Side-chain recognition in an antibody designed against mycothiol acetyltransferase

The target was mycothiol acetyltransferase from Grimontia, possibly a single domain of it: MVIRQATPSDIDEIFGIYKQIAQTHFDNAPNAFNPPSQEDKRFLLSKIQDDAWWFAVADLKGQIVGYTMARLDKNETVPFLTNALICRLNTIVVDQSIQTKGIGRALIDACKKWAEENGAVEVRLEVMSFNQNAVGFYEHIGFEKLSHTMCLSL

The starting antibody Fv, with its heavy (H:) and light (L:) chains each numbered sequentially, was: VH: EVQLQQSGPGLVKPSQTLSLTCAISGDSVSTFGSSWNWIRQSPSRGLEWLGRTYKKMEWNNDYAVSVKSRITINPDTSKNQFSLQLNSVTPEDTAVYYCARLKARFIGYYTRKILDVWGQGTMVTVSS VL: QAVVTQPASVSGSPGQSITISCTGTSSDIGAYNYVSWYQQHPGKAPKLIIYEDSKRPSGISYRFSGSKSGNTASLTISGLQAEDEANYYCSSDNFTFSFGGGTKVTVL

Folding the sequences together gives this model.
């Protein structure tokens, strides 16, 4: 299994995997997420081609079995926040039909290595509270809860 | 402070290759979130983006469709430079050529792109 | 062919305000991309004066202001001065980075 940069030719396989997680998010939080659409495919393609987005795939013998995307972020405007460079892990998705273990860890390890090479001091992510399996996975890898996003229906 | 310094010949004969170099100080050609661009300007076409090079996991290039068959942009990490080669030039390639840094800025989820640093410009005339 | 369109020229008298428009399709100028403006004096490289539709870099006069409504971005120069006579270019931060054709500002 090889972790490599995503290319535009990967978009159809990436979108196939994306639809799995997008449907799950819509089913669990329809007020926050739209169902998957072709507009999402254009969005993903734009990030593959964006020089400020790190976008990698897990390639298992020519089959894409997962992907991740991240960016680097630095506070330059708010005086009470540090100027430390942070890697923001936006998305990590593993194809649910694949039984090979360790794909998610391999993607995170590649992101960590890349983030360190670029001077980031930590990796941050957001995960929806309904996705307890993902929360458990991140905690097992060593992520700690940093903050809470809370909502009140009106 | 980031500065871009251009070099290269100002006169090129038709059918030959236009070659320019842009030296970077105050930043690295390998810096993630920045891209290194060539833009040209002529009275007939105004400002025209030609292409860029940038590093993610691997080196990447994007080229304008109008020149894609003739253009190459290469980084040189050891000299902290990047180059433009434009093959098979004609008098229509006569222009002022600029190098420029495109820097990403983040507003929450969205990336914003700014050409914030420009080289001094090189007038290139394609003539016999 | 320019993806975004500017008028070829705009003129005004010292002390007046002028506005330069930059119009495109919704994919070039809209809710999900941002417009920058560049000032260029003869023989000089373009200089960034407005980014993210309306923000000024450090050192740029408050007389320059930018806005965007619908598919049109606008640069306004208030208190017009002789040194404002230059070419002005808008750009969109779409995938291939698009420039307008430029607007010559003349100070009468």
């Amino acid at each position: 299994m090889v972790i490599r940069q995503a290319t535009p030719s990967d978009i159809d396989e990436i979108f196939g995997i994306y639809k799995q997680i997008a449907q799950t998010h819509f089913d669990n939080a329809p007020n926050a997420f739209n169902p998957p659409s072709q507009e999402d495919k254009r969005f993903l393609l734009s990030k593959i081609q964006d020089d400020a987005w790190w976008f990698a795939v897990a390639d298992l013998k020519g089959q894409i079995v997962g992907y991740t995307m991240a960016r680097l972020d630095k506070n330059e405007t708010v005086p009470f926040l540090t100027n430390a460079l942070i890697c923001r892990l936006n998305t990590i998705v593993v194809d649910q039909s694949i039984q090979t273990k360790g794909i998610g860890r391999a993607l995170i390890d590649a992101c960590k290595k890349w983030a360190e090479e670029n001077g980031a001091v930590e990796v941050r992510l957001e995960v929806m509270s309904f996705n307890q399996n993902a929360v458990g996975f991140y905690e097992h890898i060593g992520f700690e809860k940093l903050s809470h996003t809370m909502c009140l229906s009106l | 402070e980031v500065q871009l310094q251009q070099s290269g010949p100002g006169l090129v004969k038709p059918s030959q290759t236009l070659s320019l170099t842009c030296a970077i100080s105050g930043d690295s050609v390998s810096t993630f979130g920045s891209s290194w661009n060539w833009i040209r300007q002529s009275p007939s076409r105004g400002l025209e983006w030609l292409g860029r090079t940038y590093k993610k996991m691997e080196w990447n290039n994007d080229y304008a469709v109008s020149v894609k068959s003739r253009i190459t942009i290469n980084p040189d990490t050891s000299k902290n430079q990047f180059s433009l080669q434009l093959n098979s030039v004609t008098p229509e390639d006569t222009a002022v050529y600029y190098c420029a840094r495109l820097k990403a800025r983040f507003i929450g989820y969205y990336t914003r792109k700014i050409l914030d640093v420009w080289g001094q410009g090189t007038m290139v005339t394609v003539s016999s | 062919q320019a993806v975004v369109t500017q008028p070829a020229s705009v003129s005004g008298s010292p002390g007046q305000s002028i506005t330069i428009s930059c119009t495109g399709t919704s994919s070039d100028i809209g809710a999900y991309n941002y417009v920058s403006w560049y000032q260029q004096h003869p023989g000089k490289a373009p200089k960034l004066i407005i980014y993210e539709d309306s923000k000024r870099p450090s050192g740029i006069s408050y007389r320059f202001s930018g806005s965007k409504s619908g598919n049109t971005a606008s640069l306004t120069i208030s208190g017009l001065q002789a040194e404002d006579e230059a070419n002005y270019y808008c750009s969109s931060d779409n995938f291939t980075f698009s420039f307008g054709g430029g607007t010559k500002v003349t100070v009468l």

All structures and binding effects described here were computed, and none was measured.

The first candidate combined H:Lys56Leu, H:Phe106Asn, H:Tyr109Phe and L:Phe95Asn, and was predicted to be strongly deleterious. No reliable binding mode emerged. Among target residues, written without a prefix, the backbones of Ile48, Asp50 and Trp53 had hydrogen-bonded to H:Lys56, and Asn90 to H:Tyr109. The mutations removed these polar groups, along with the rings lying against Ala52, Arg71 and Gln49, so no single loss could be blamed.

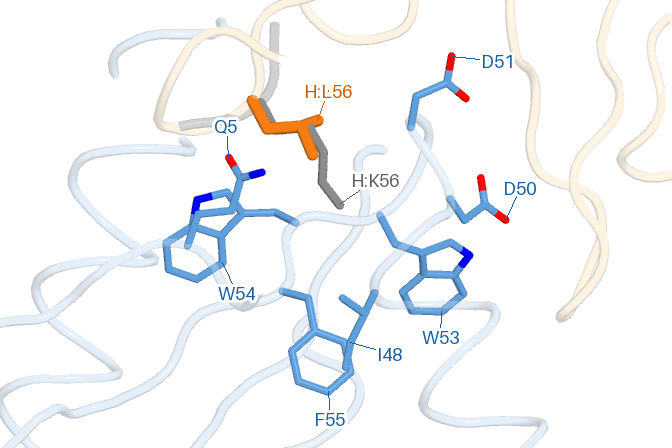
H:Lys56Leu is shown with Ile48, Asp50 and Trp53, the old side chain in gray, the new in orange and target residues in blue. Each close-up shows one of several predicted models, with close polar atoms joined by dashes; a bond that most other predictions lack is treated as absent in the text.

H:Ser35Gly with H:Lys56Arg was also predicted to be strongly deleterious, leaving the antibody's placement uncertain. Glycine lacked the hydroxyl with which H:Ser35, in CDR-H1, had bonded to Asp51. Arginine preserved the charge at H:56 in CDR-H2, but its broad, flat tip may have fitted the target's backbone less well than lysine's compact amine.

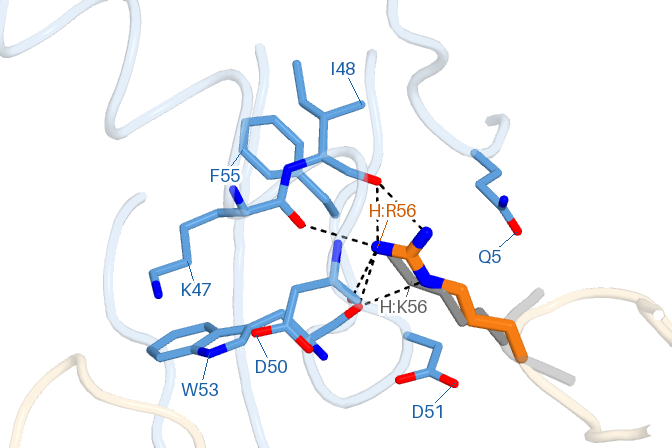
H:Lys56Arg is shown with Ile48, Asp50, Asp51 and Trp53.

Pairing H:Gly33Tyr with L:Phe95Trp gave a markedly deleterious prediction and no dependable complex. H:Gly33 had grazed Asp51 and Ala52, while L:Phe95, in CDR-L3, had rested against Gln49. Both mutations added bulk, perhaps more than those sites could accommodate.

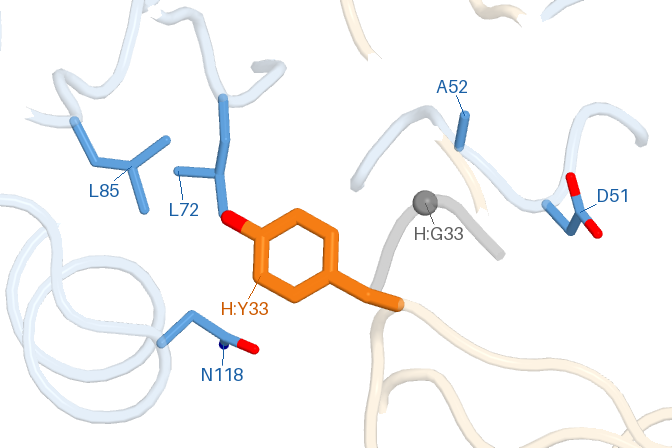
H:Gly33Tyr is shown with Asp51, Ala52 and Leu72.

H:Gly33Leu, H:Arg105Met, H:Phe106Tyr and H:Lys113Leu together were predicted to be severely deleterious. Docking became uncertain. Besides enlarging H:33 and adding a hydroxyl to H:106, they removed the charges behind the CDR-H3 salt bridges from H:Arg105 to Glu76 and from H:Lys113 to Asp50 and Asp51. Hydrophobic side chains were probably poor partners for these carboxylates.

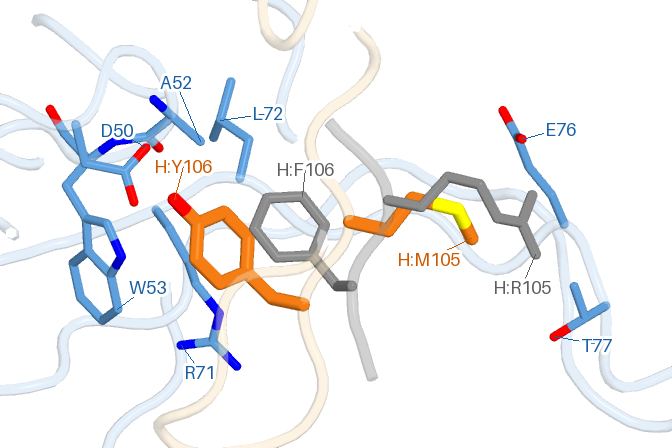
H:Phe106Tyr and H:Arg105Met are shown with Ala52, Arg71 and Glu76.

For H:Ser34Gly with H:Lys103Leu, the predicted effect was again strongly deleterious, with no credible bound structure. The original residues had only brushed Asp51 and Glu76, respectively, so the contacts did not explain so large a loss.

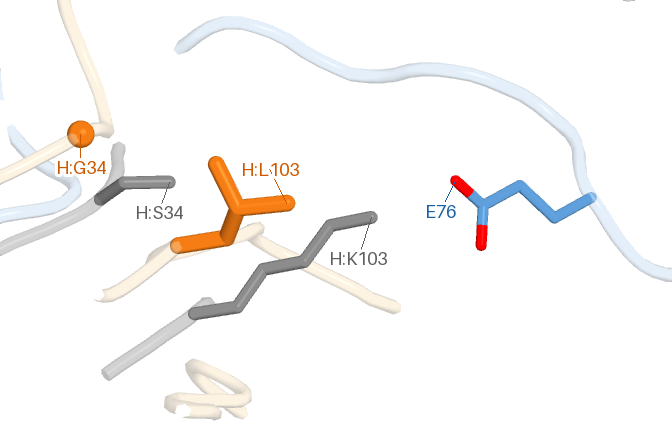
H:Ser34Gly and H:Lys103Leu are shown with Glu76.

The next candidate, H:Arg52Asn with H:Lys113Arg, was predicted to be highly deleterious and yielded no trustworthy arrangement. H:Arg52, in CDR-H2, had lain against Asp51 and formed a salt bridge with it, which the shorter, neutral asparagine could not reproduce. This seemed the likelier cause, since H:113 kept its positive charge.

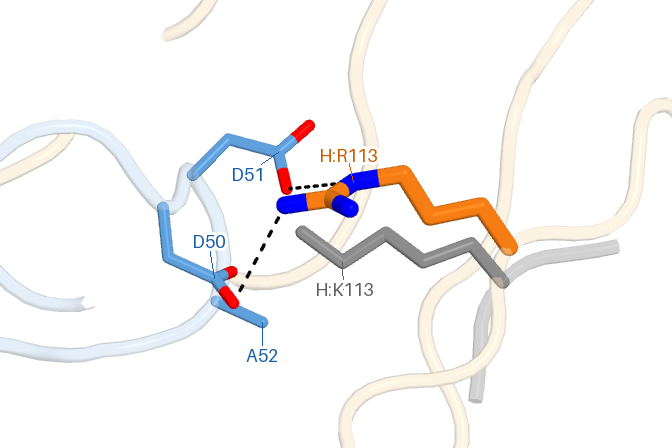
H:Lys113Arg is shown with Asp50, Asp51 and Ala52.

H:Phe32Ile and H:Ser34Asp were jointly predicted to be strongly deleterious, and the binding mode was unresolved. The ring of H:Phe32, in CDR-H1, had nestled among Ala52, Trp53, Trp54, Leu72 and Trp114. Isoleucine offered that hydrophobic patch less surface, while aspartate at H:34 may have repelled the neighboring Asp51.

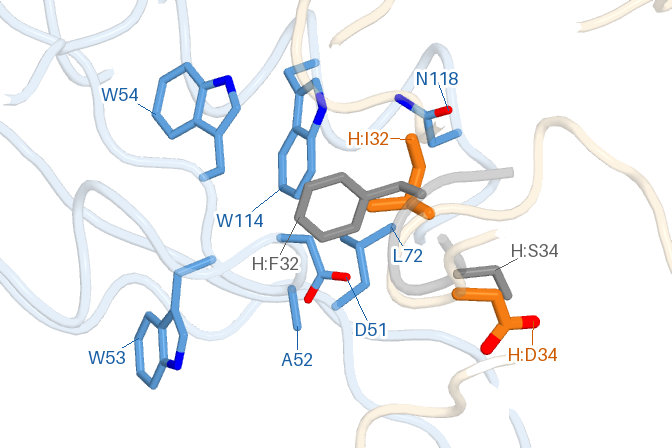
H:Phe32Ile and H:Ser34Asp are shown with Asp51, Trp53, Trp54 and Trp114.

Combining H:Tyr54Trp with H:Ala104Asp was predicted to be sharply deleterious, with no convincing fit. H:Tyr54 had leaned on Asp51, and H:Ala104 had lightly touched Ala52. Either the larger ring or a new negative charge near this acidic target loop could have been responsible.

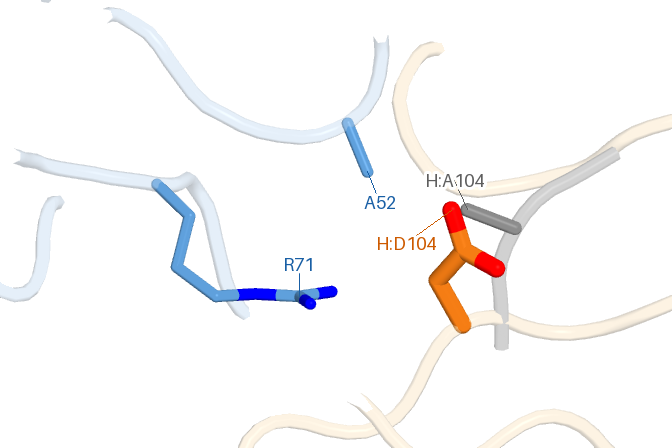
H:Ala104Asp is shown with Ala52 and Arg71.

A candidate carrying H:Phe32Tyr, H:Ser35Asn, H:Asn60Gly and L:Phe95Leu was predicted to be strongly deleterious. It could not be placed reliably. The mutations put a hydroxyl on the ring facing the hydrophobic patch, lengthened a hydrogen-bond partner of Asp51, removed an amide bonded to Gln5 and shrank the side chain against Gln49. Their effects could not be separated.

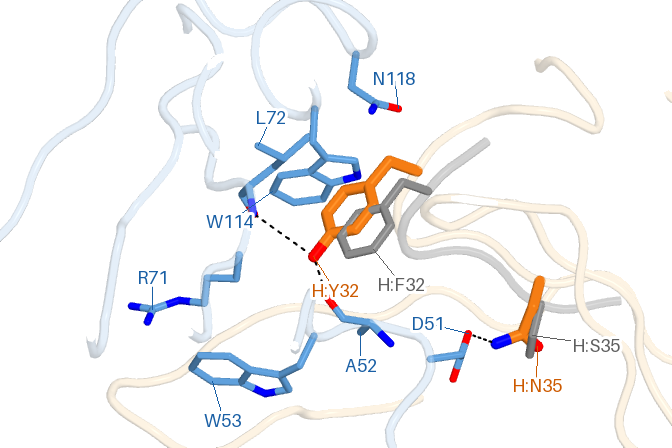
H:Phe32Tyr and H:Ser35Asn are shown with Asp51, Trp53 and Trp114.

H:Ser34His with H:Glu58Val was predicted to be beneficial, and this candidate became the parent sequence. Histidine, like serine, only skimmed Asp51. Valine kept the CDR-H2 backbone hydrogen bond to Gln5 and still lay against that residue, while the adjacent H:Met57 gained contact with Ala56. Valine favors an extended backbone, which may have suited this target strand, and shedding a negative charge may also have helped.

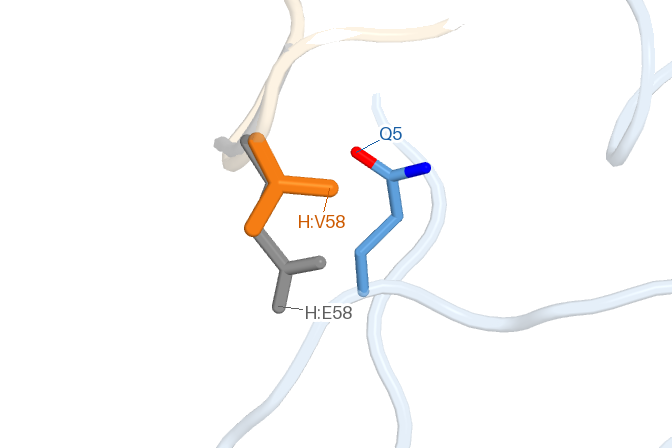
H:Glu58Val is shown with Gln5.

On this new parent sequence, H:Phe32Thr with H:Gly108Ala was predicted to be strongly deleterious, giving no well-defined complex. Threonine could cover less of the hydrophobic patch than phenylalanine. H:Gly108 was by then only in glancing contact with Arg71, but an added methyl group might have restricted the shape of CDR-H3.

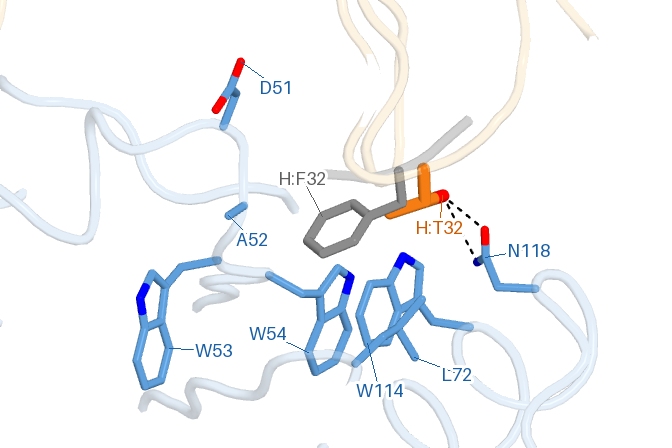
H:Phe32Thr is shown with Trp53, Trp54, Leu72 and Trp114.

The reversion H:His34Ser, joined by H:Lys103Arg, H:Ala104His and H:Lys113Arg, was predicted to be beneficial, and all were carried forward. H:Arg103 formed a salt bridge with Glu76, which lysine had scarcely reached. H:His104 hydrogen-bonded to Asp51 and fitted against both it and Ala52. H:Arg113 preserved the salt bridges to Asp50 and Asp51, strengthening the suspicion that H:Arg52Asn had caused the earlier loss. H:Ser34 made no lasting contact.

Elsewhere, H:Phe32 left Trp53 and Trp54 but gained a backbone hydrogen bond to Asn118, H:Lys56 met Gln5, and H:Met57 exchanged Ala56 for Ile3. The new polar contacts from CDR-H3 were a plausible source of the gain, though no mutation was isolated.

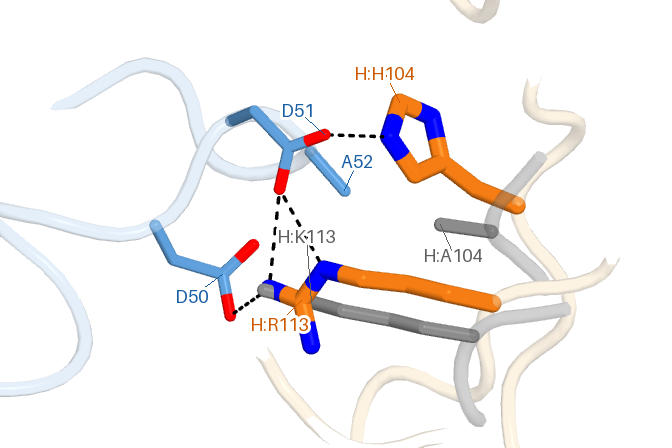
H:Lys113Arg and H:Ala104His are shown with Asp50, Asp51 and Ala52.

H:Phe32Thr with H:Lys56Arg was predicted to be deleterious, and the parent sequence was kept. Threonine hydrogen-bonded to Trp114 and Asn118 and stayed against Trp114, but lost Ala52 and Leu72. Arginine bonded to the backbone of Asp51, giving up lysine's bonds to Ile48, Asp50 and Trp53 and its contact with Gln5. The new bonds apparently did not repay these losses. Both mutations had appeared in candidates that lacked a clear binding mode, yet here one survived, suggesting that their cost depended on context.

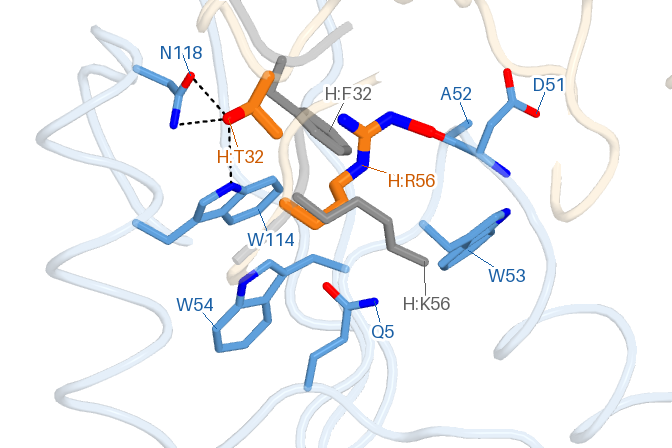
H:Phe32Thr and H:Lys56Arg are shown with Asp51, Trp53, Trp114 and Asn118.

For H:Leu102Val with L:Asn94Ser, the prediction was beneficial, and both entered the parent sequence. H:Leu102 had been marginally in contact with Asp51, and neither new residue engaged the target consistently. H:Phe32 regained contact with Trp53. The smaller side chains may have let the loops settle differently, but direct contacts did not account for the gain.

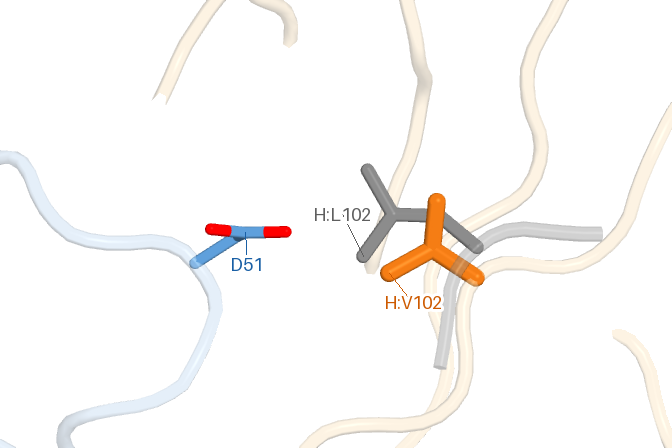
H:Leu102Val is shown with Asp51.

H:Ser35Glu with L:Lys55Arg was predicted to be strongly deleterious, leaving no reliable model of the complex. L:Lys55, in CDR-L2, had rested on Thr77, and arginine retained its charge. Glutamate replaced a small hydrogen-bond donor to Asp51 with a longer, like-charged group, making it the more probable cause.

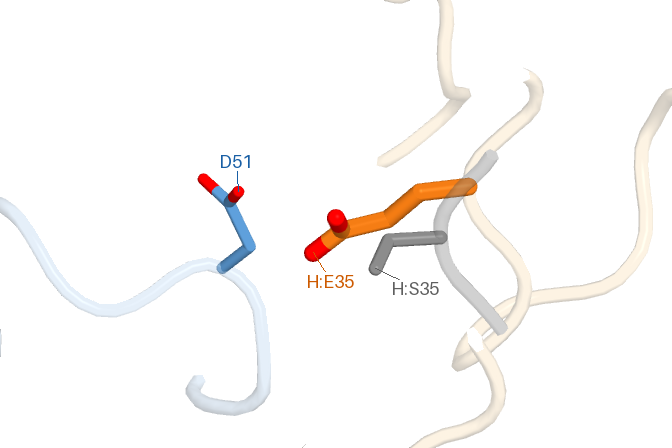
H:Ser35Glu is shown with Asp51.

The best design overall carried H:Glu58Val, H:Leu102Val, H:Lys103Arg, H:Ala104His, H:Lys113Arg and L:Asn94Ser. It had a confidently modelled interface and was predicted to be far better than the starting antibody.

Its sequence was: VH: EVQLQQSGPGLVKPSQTLSLTCAISGDSVSTFGSSWNWIRQSPSRGLEWLGRTYKKMVWNNDYAVSVKSRITINPDTSKNQFSLQLNSVTPEDTAVYYCARVRHRFIGYYTRRILDVWGQGTMVTVSS VL: QAVVTQPASVSGSPGQSITISCTGTSSDIGAYNYVSWYQQHPGKAPKLIIYEDSKRPSGISYRFSGSKSGNTASLTISGLQAEDEANYYCSSDSFTFSFGGGTKVTVL

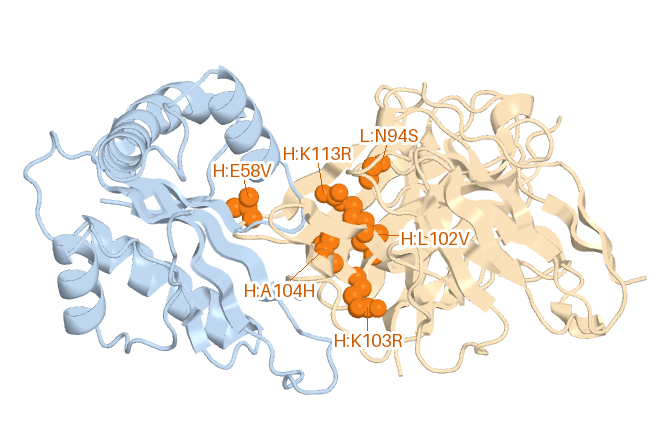
The whole final complex is shown with the target in pale blue, the antibody in pale orange and side chains differing from the start as orange spheres.

The predictions favored surrounding the target's Asp50 and Asp51 with positive charges and hydrogen-bond donors: arginine at H:52 and H:113, serine at H:35 and histidine at H:104, with H:Thr111 also bonding to Asp50. Lysine suited the neighboring backbone at H:56, and arginines at H:103 and H:105 suited Glu76. Aromatic rings covered the less polar surfaces, with H:Phe32 against Leu72 and Trp114, H:Phe106 against Ala52 and Arg71, and H:Tyr109 against Phe43, all meeting Trp53. Along the strand bearing Gln5, the favored arrangement used backbone hydrogen bonds from H:Met57 and H:Val58, supported by H:Asn60.

The predictions disfavored adding acidic residues near Asp51, removing the positive charges facing the target's carboxylates, enlarging H:Gly33, and replacing H:Phe32 or H:Lys56. Because mutations were always tested in groups, each of these preferences remained an inference.